A binder for this site on the sulfurtransferase TusA, from Alphaproteobacteria, has to cover nonpolar surface while contending with the charges around it. Proline, leucine, valine, isoleucine and phenylalanine side chains lie among basic residues on one helical stretch, and among acidic residues and a histidine on another.

Target sequence: MTPNDTLDACGLLCPLPVLKLRKRLKSLEVGALVALYADDPAAVIDVPHFCAESGHELISSSDEAGVQTYLIRKTG

Starting minibinder, 84 residues: SSEAELRKLARKTAKKMGIKRAIRLMRRIQKKMGYSPGEVEFNLRVVKSLLANRAYMVAAKYVSSPADKRRLKRLMMAYVMAQQ

The predicted pose of the binder on its target:
């Protein structure tokens, strides 16, 4: 899946990766795909929780060499 | 566990984790970053949700019933969202 947008939050600590993601998602159309990159251990908990609470779809998540990648689809 | 016991567990856990202090700090940081008052309050709702979830995960270790865990999660969210 090719993201419409990428968002680099590496080097940012909680709650900044989620706040950055939220701000970007507000400006996108419903259905848009965002790839979020993060390396804060807290994001492993925070990103899935934010997606569940906001209703945005967490399509996939992975961690390679300490860099997490989340693919999120904007919903309603 | 009774609802009163779950409320006490939620409050005790959030206080031990410094949730109120964390919220005050995040408010101060966002103002320093130049966010408008409306943006600050909106961002803090997200921050409170994240903090409540983490406090819930800590407190839930002391609760075995799935029904009590669901109740604890709601009580924790309500407690943290009410913090100034």
């Amino acid at each position: 899946m090719t993201p419409n947008d990428t968002l680099d939050a590496c080097g940012l600590l909680c709650p900044l990766p989620v706040l950055k993601l939220r701000k970007r998602l507000k400006s996108l159309e419903v259905g848009a795909l965002v790839a979020l990159y993060a390396d804060d251990p807290a994001a492993v908990i925070d990103v899935p929780h934010f997606c569940a609470e906001s209703g945005h779809e967490l399509i996939s998540s992975s961690d390679e060499a300490g860099v997490q990648t989340y693919l999120i689809r904007k919903t309603g | 566990s009774s609802e009163a016991e779950l409320r006490k567990l939620a409050r005790k856990t959030a206080k031990k984790m410094g949730i109120k202090r964390a919220i005050r700090l995040m408010r101060r940081i966002q103002k320093k970053m130049g966010y408008s008052p409306g943006e600050v309050e909106f961002n803090l709702r997200v921050v409170k949700s994240l903090l409540a979830n983490r406090a819930y995960m800590v407190a839930a270790k002391y609760v075995s019933s799935p029904a009590d865990k669901r109740r604890l999660k709601r009580l924790m969210m309500a407690y943290v969202m009410a913090q100034q």

All structures and outcomes here came from computer models of the complex, and none was measured. The starting binder met TusA mainly through helix 3, with help from helix 2. Each candidate was made from the best design so far, called the reference, and compared with it. Edits always refer to binder residues.

## Candidate 1: F42E

F42, on helix 3, lay against the target's R22. With glutamate in its place, predicted affinity rose sharply, and this candidate became the reference. E42 formed a salt bridge with R22, and the binder's V46 also gained contact with that arginine. A carboxylate probably complemented this basic part of TusA better than a neutral ring did.

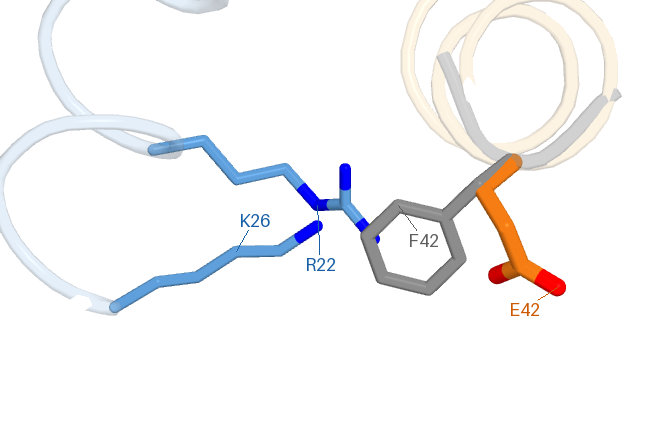
F42E beside the target's R22 and K26, with the old side chain in gray, the new one in orange and target residues in blue. Each close-up shows one of several predicted models, with close polar atoms joined by dashes; only those that persist from model to model count as bonds in the text.

## Candidate 2: M26W

M26 reached from helix 2 to the target's P15. Tryptophan left the prediction about level, and the reference stayed. W26 touched both P15 and L16 of the target, and the binder's L50 gained contact with P15, but the broader coverage brought no clear advantage.

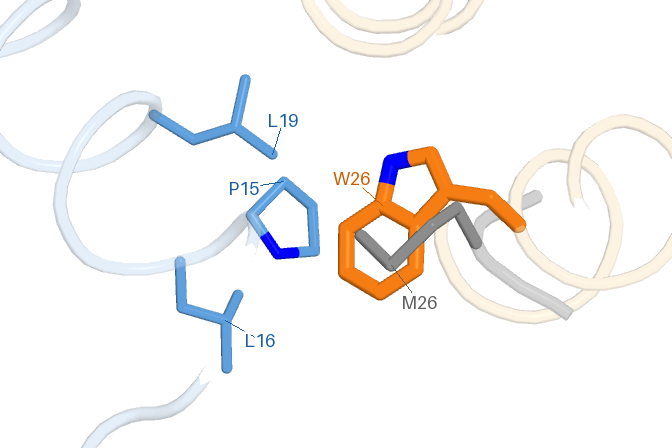
M26W with the target's P15, L16 and L19.

## Candidate 3: L50Y

L50, on helix 3, sat against the target's V18, D46 and H49. The tyrosine variant came out far behind in the prediction. It could not be placed reliably on TusA, so its contacts were unknown. A long, rigid phenol may have been too bulky for the space that leucine occupied.

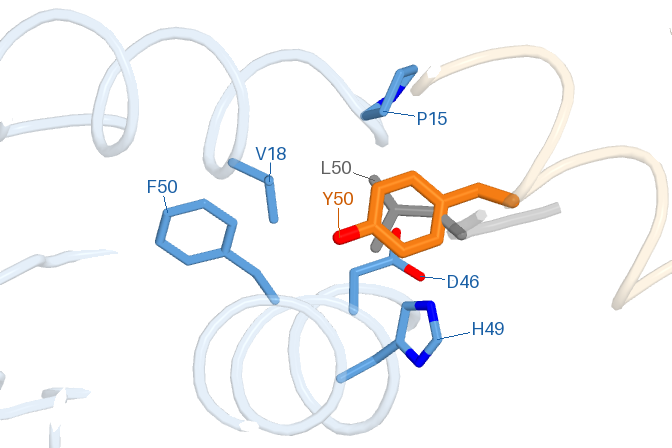
L50Y among the target's P15, V18, D46, H49 and F50.

## Candidate 4: L50K

This edit put a flexible, positively charged side chain where leucine met the target's V18, D46 and H49. Predicted affinity fell steeply, and no dependable binding arrangement emerged. Although D46 offered a possible charge partner, removing water from an amine in partly nonpolar surroundings probably cost more than such a pairing could return.

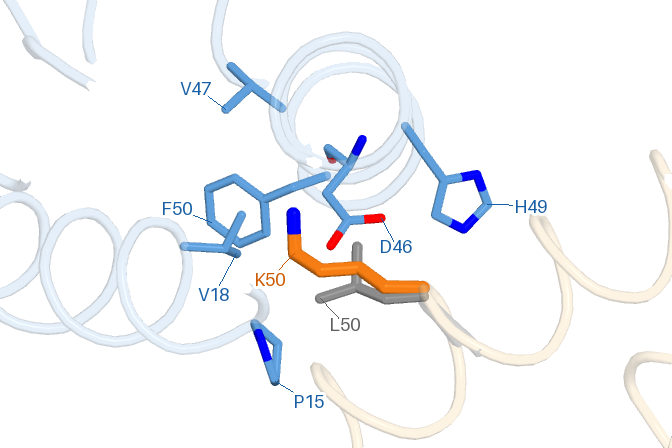
L50K laid onto the reference's pose, with the target's P15, V18, D46, V47, H49 and F50.

## Candidate 5: L50H

Histidine brought a small polar ring to leucine's place beside the target's V18, D46 and H49. The edit was computed to be unfavorable. H50 kept those neighbors, added the target's P15 and F50, and hydrogen-bonded to D46. Elsewhere, the binder's E42 packed against the target's R22, and its S49 hydrogen-bonded to the target's E53. The added contacts did not explain the loss, which may have reflected the cost of burying a flat, polar ring.

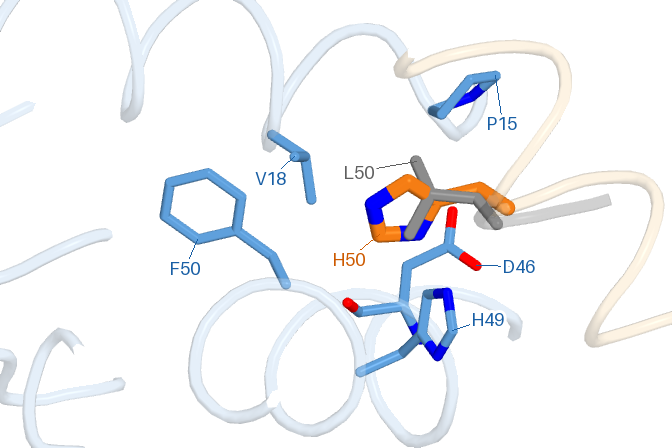
L50H with the target's P15, V18, D46, H49 and F50.

## Candidate 6: E42W

E42 held the salt bridge to the target's R22. Exchanging it for tryptophan caused a large drop in predicted affinity. W42 rested on the arginine, much as the starting phenylalanine had, but the charge pair was gone. Both aromatic residues fared much worse than glutamate, suggesting that charge mattered more here than surface coverage.

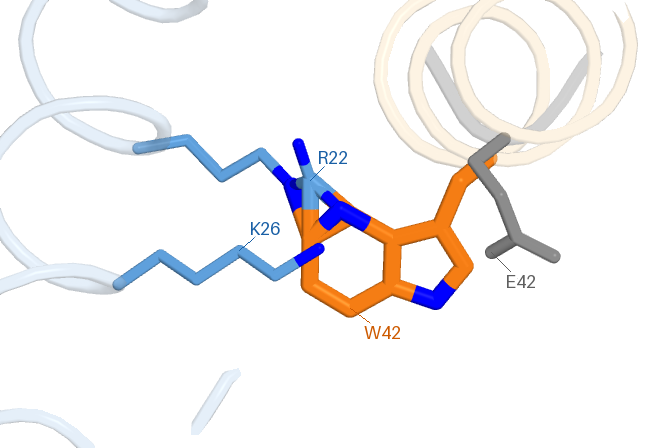
E42W next to the target's R22 and K26.

## Candidate 7: L50F

Phenylalanine offered a wholly nonpolar ring in place of the leucine touching the target's V18, D46 and H49. The prediction put it far behind the reference. The new ring contacted the target's P15, V18 and D46, so it still reached the patch. Hydrophobicity alone was apparently insufficient, and the ring's width and rigidity were the likely difficulty.

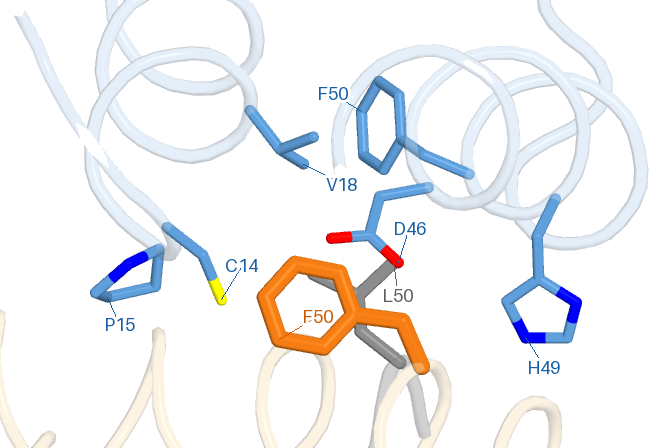
L50F on the binder, with the target's C14, P15, V18, D46, H49 and F50.

## Candidate 8: M57L

Farther along helix 3, M57 leaned on the target's I45. Leucine came out ahead in the prediction and joined F42E in the reference. L57 kept the I45 contact, while the binder's L50 picked up the target's P15. Being less flexible than methionine, leucine may have covered the same nonpolar spot with less freedom to lose on binding.

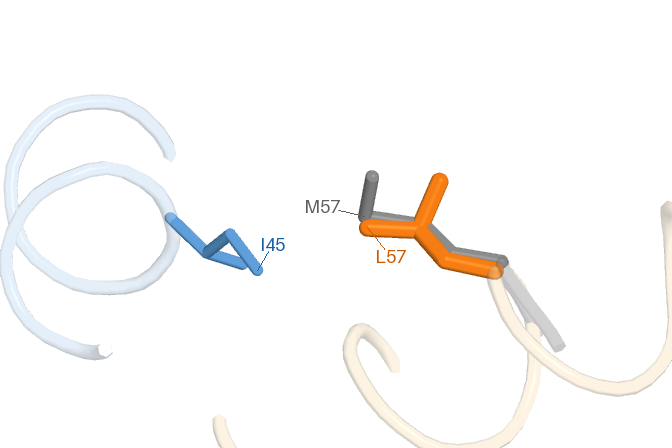
M57L beside the target's I45.

## Candidate 9: L50R

In the updated reference, L50 touched the target's P15, V18 and D46. Arginine there was computed to be strongly unfavorable, and the binder's placement became uncertain. As with lysine, a long charged side chain probably suited the proline and valine too poorly for the nearby aspartate to compensate.

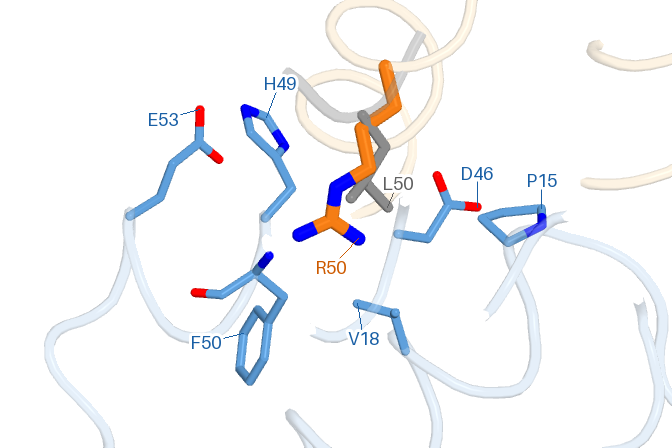
L50R with the target's P15, V18, D46, H49, F50 and E53.

## Candidate 10: M26W + Q30L

Both edits lay on helix 2, where M26 touched the target's P15 and Q30 touched its L19. Predicted affinity rose, and the pair was carried forward. W26 spanned the target's P15 and L16, whereas L30 only grazed L19. The binder also lost the contact of I29 with the target's L16, the salt bridge from E39 to the target's K23, and the contact of V46 with the target's R22.

These contacts did not readily explain the gain, though a more nonpolar helix face may have suited the target's leucines. M26W alone had been neutral in an earlier reference, but Q30L was never tried alone, so the benefit could be assigned only to the pair.

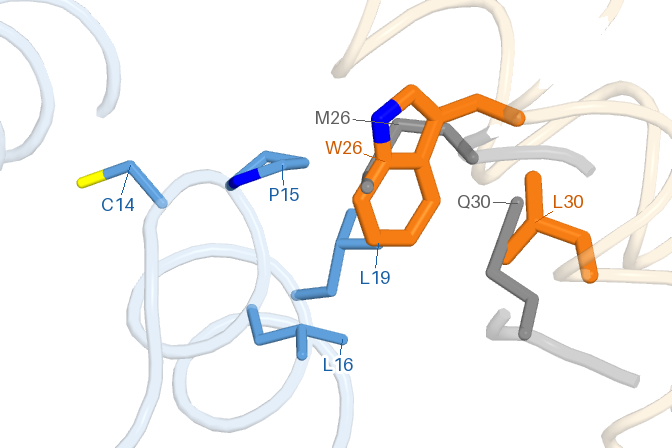
M26W + Q30L with the target's C14, P15, L16 and L19.

## Candidate 11: Y62K

Y62, on helix 3, had no lasting contact with TusA. Replacing it with lysine left predicted affinity essentially unchanged, and the edit was not kept. K62 found no regular partner either, which probably explained why so different a side chain mattered so little.

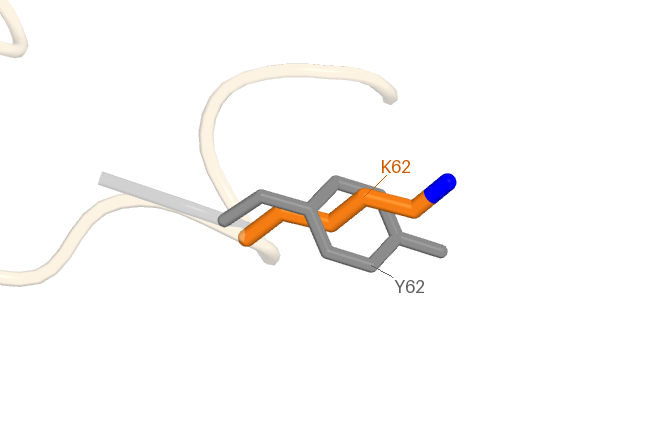
Y62K, with no target residue near enough to be drawn.

## Candidate 12: K73R

K73, on helix 4, only brushed the target's H49. The arginine variant finished about even in the prediction, so lysine stayed. R73 did form a salt bridge with the target's E53. Such a pair at the margin of an interface may gain little over leaving both charges in water.

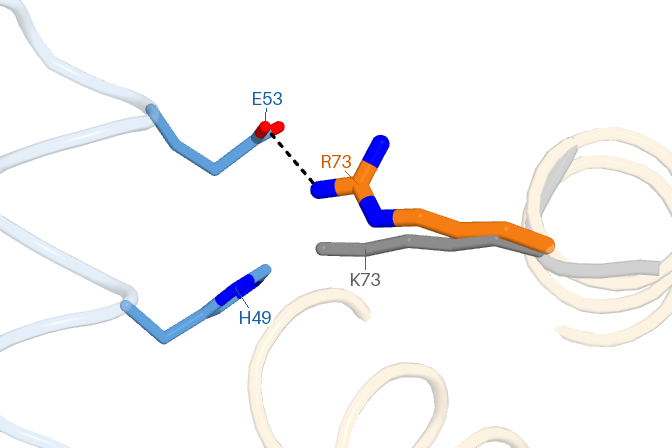
K73R near the target's H49 and E53.

## Candidate 13: S49R + M77W

S49, on helix 3, hydrogen-bonded to the target's H49, through both backbone and side-chain interactions. M77, on helix 4, lightly touched the target's H49 and E53. Together, the larger replacements lowered predicted affinity greatly. R49 retained the backbone hydrogen bond but lost the other, and both R49 and W77 lay against E53. Losing serine's bond or crowding this edge could have been responsible, but the edits' effects could not be separated.

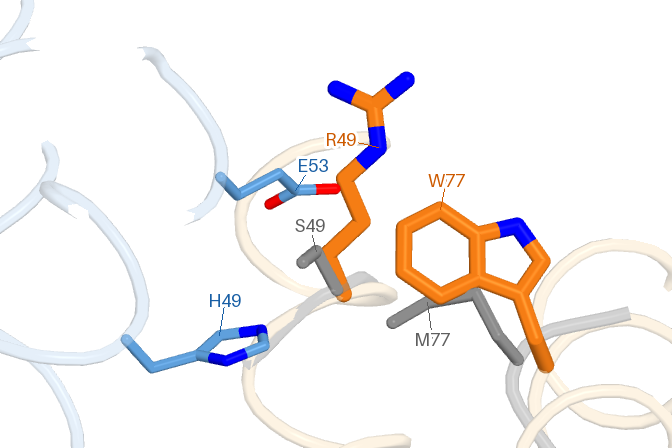
S49R + M77W beside the target's H49 and E53.

## Candidate 14: R11K

R11 sat on helix 1 without a persistent partner on the target. Lysine made no appreciable difference to the prediction and was not adopted. It preserved the positive charge and likewise stayed out of regular contact, so the interface probably had little to respond to.

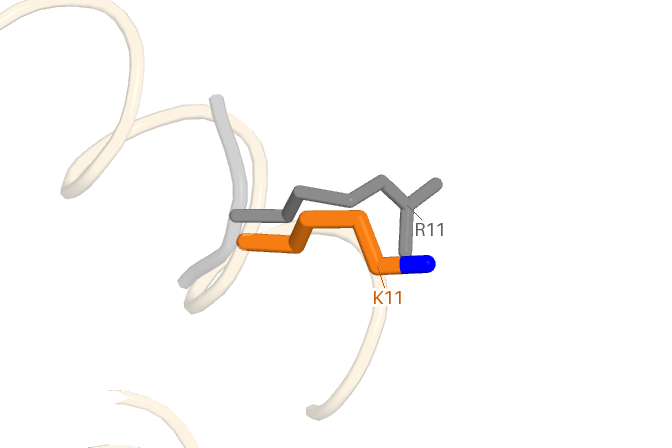
R11K, with no target residue close enough to show.

## Candidate 15: L50D

Aspartate placed a short acidic side chain where leucine met the target's P15, V18 and D46. This candidate trailed the reference by a wide margin in the prediction, and its position on TusA was unresolved. The edit probably both removed nonpolar packing and set a negative charge against that of D46.

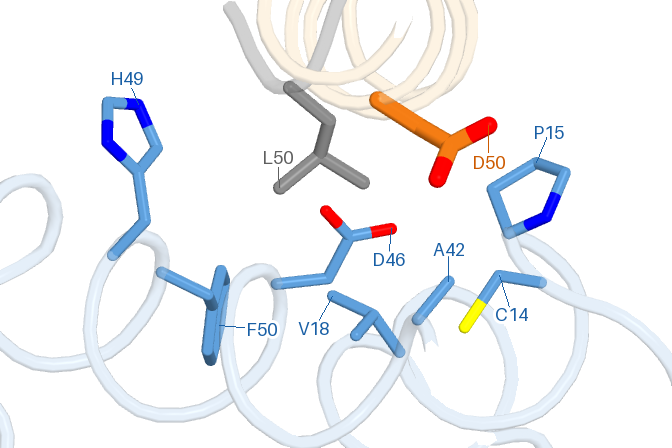
L50D among the target's C14, P15, V18, A42, D46, H49 and F50.

## Candidate 16: R54P

In the reference, R54 on helix 3 formed a salt bridge with the target's D46. Proline was computed to be highly unfavorable, and no trustworthy model of the complex resulted. Proline cannot make that charge pair, and it lacks the backbone amide hydrogen that sustains a helix. The loss could therefore have come from the missing bridge, a distorted binding helix or both.

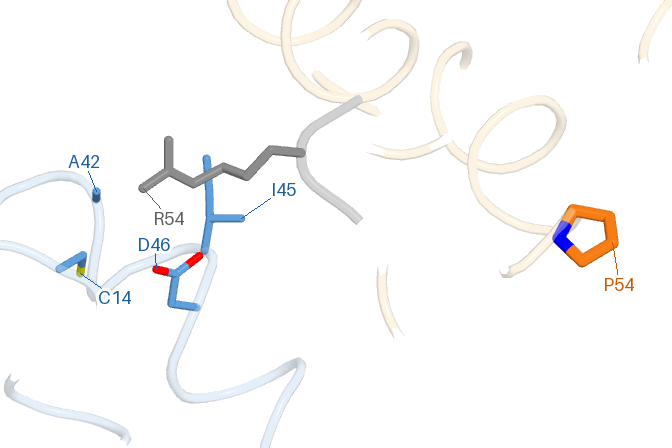
R54P laid onto the reference's pose, with the target's C14, A42, I45 and D46.

## Candidate 17: N53D

N53, on helix 3, rested against the target's H49. Predicted affinity fell with the similarly shaped aspartate. D53 still touched H49, so the contacts offered no explanation. One possibility was that a negative charge was unwelcome near the target helix bearing D46 and E53.

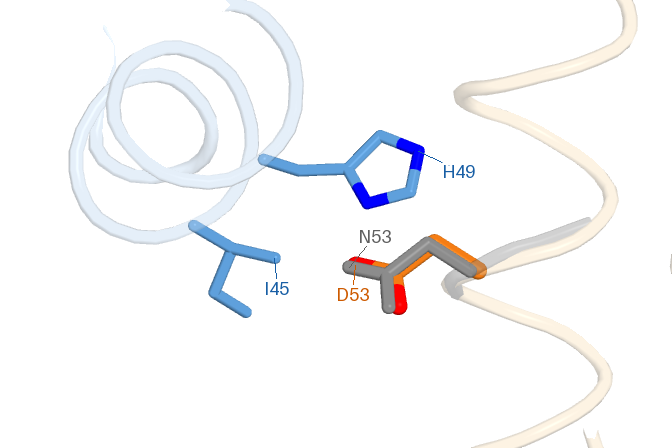
N53D with the target's I45 and H49.

## Candidate 18: L50I

Isoleucine shifted the branch point of the side chain lying against the target's P15, V18 and D46. Predicted affinity held about steady, and the reference kept leucine. I50 preserved those contacts, and the binder's M33 gained one with the target's L16. Matching leucine's size and aliphatic character probably made the exchange tolerable.

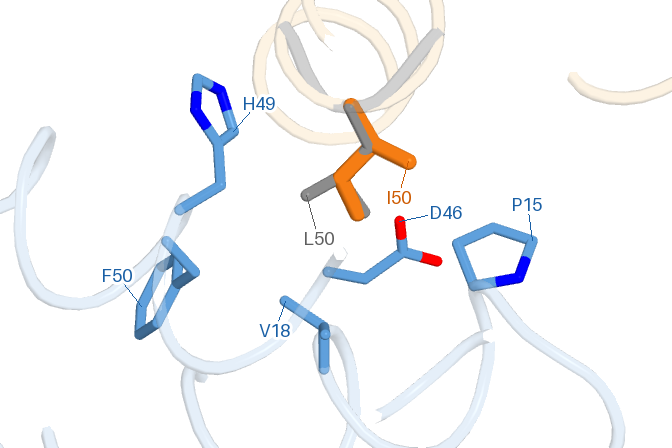
L50I with the target's P15, V18, D46, H49 and F50.

## The resulting design

The best design overall was candidate 10, which carried M26W + Q30L + F42E + M57L. It came out far ahead of the start in the prediction, and its interface was modelled with confidence.

Final sequence: SSEAELRKLARKTAKKMGIKRAIRLWRRILKKMGYSPGEVEENLRVVKSLLANRAYLVAAKYVSSPADKRRLKRLMMAYVMAQQ

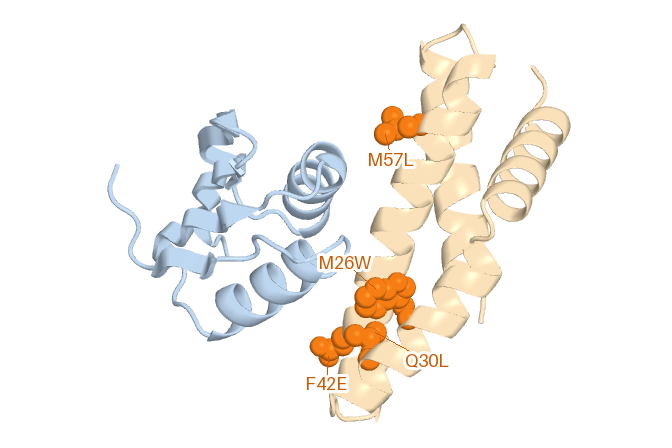
The whole final complex, with the target in pale blue, the binder in pale orange and side chains that differ from the start as orange spheres.

The predictions favored an intact helix 3 with a nonpolar center. There, the binder's N43, V46 and V47 covered the target's L19, with V46 also reaching the target's F50 and V47 its P15. Binder position 50 needed a medium-sized aliphatic side chain, leucine or isoleucine, against the target's P15, V18 and D46. Leucine was preferred to methionine at binder position 57, over the target's I45. On helix 2, W26 and L30 were favored as a pair, with the tryptophan covering the target's P15 and L16.

Around that center, the clearest predicted gain came from glutamate at binder position 42, which paired with the target's R22 and K26 in the final model. The favored design also kept R54 opposite the target's D46, and the small, neutral S49 and N53 beside the target's H49. The edits tried at binder positions 11, 62 and 73 offered little. The predictions argued against rings or charges at binder position 50, aromatics at 42, aspartate at 53, proline at 54, and the combined bulk of S49R + M77W.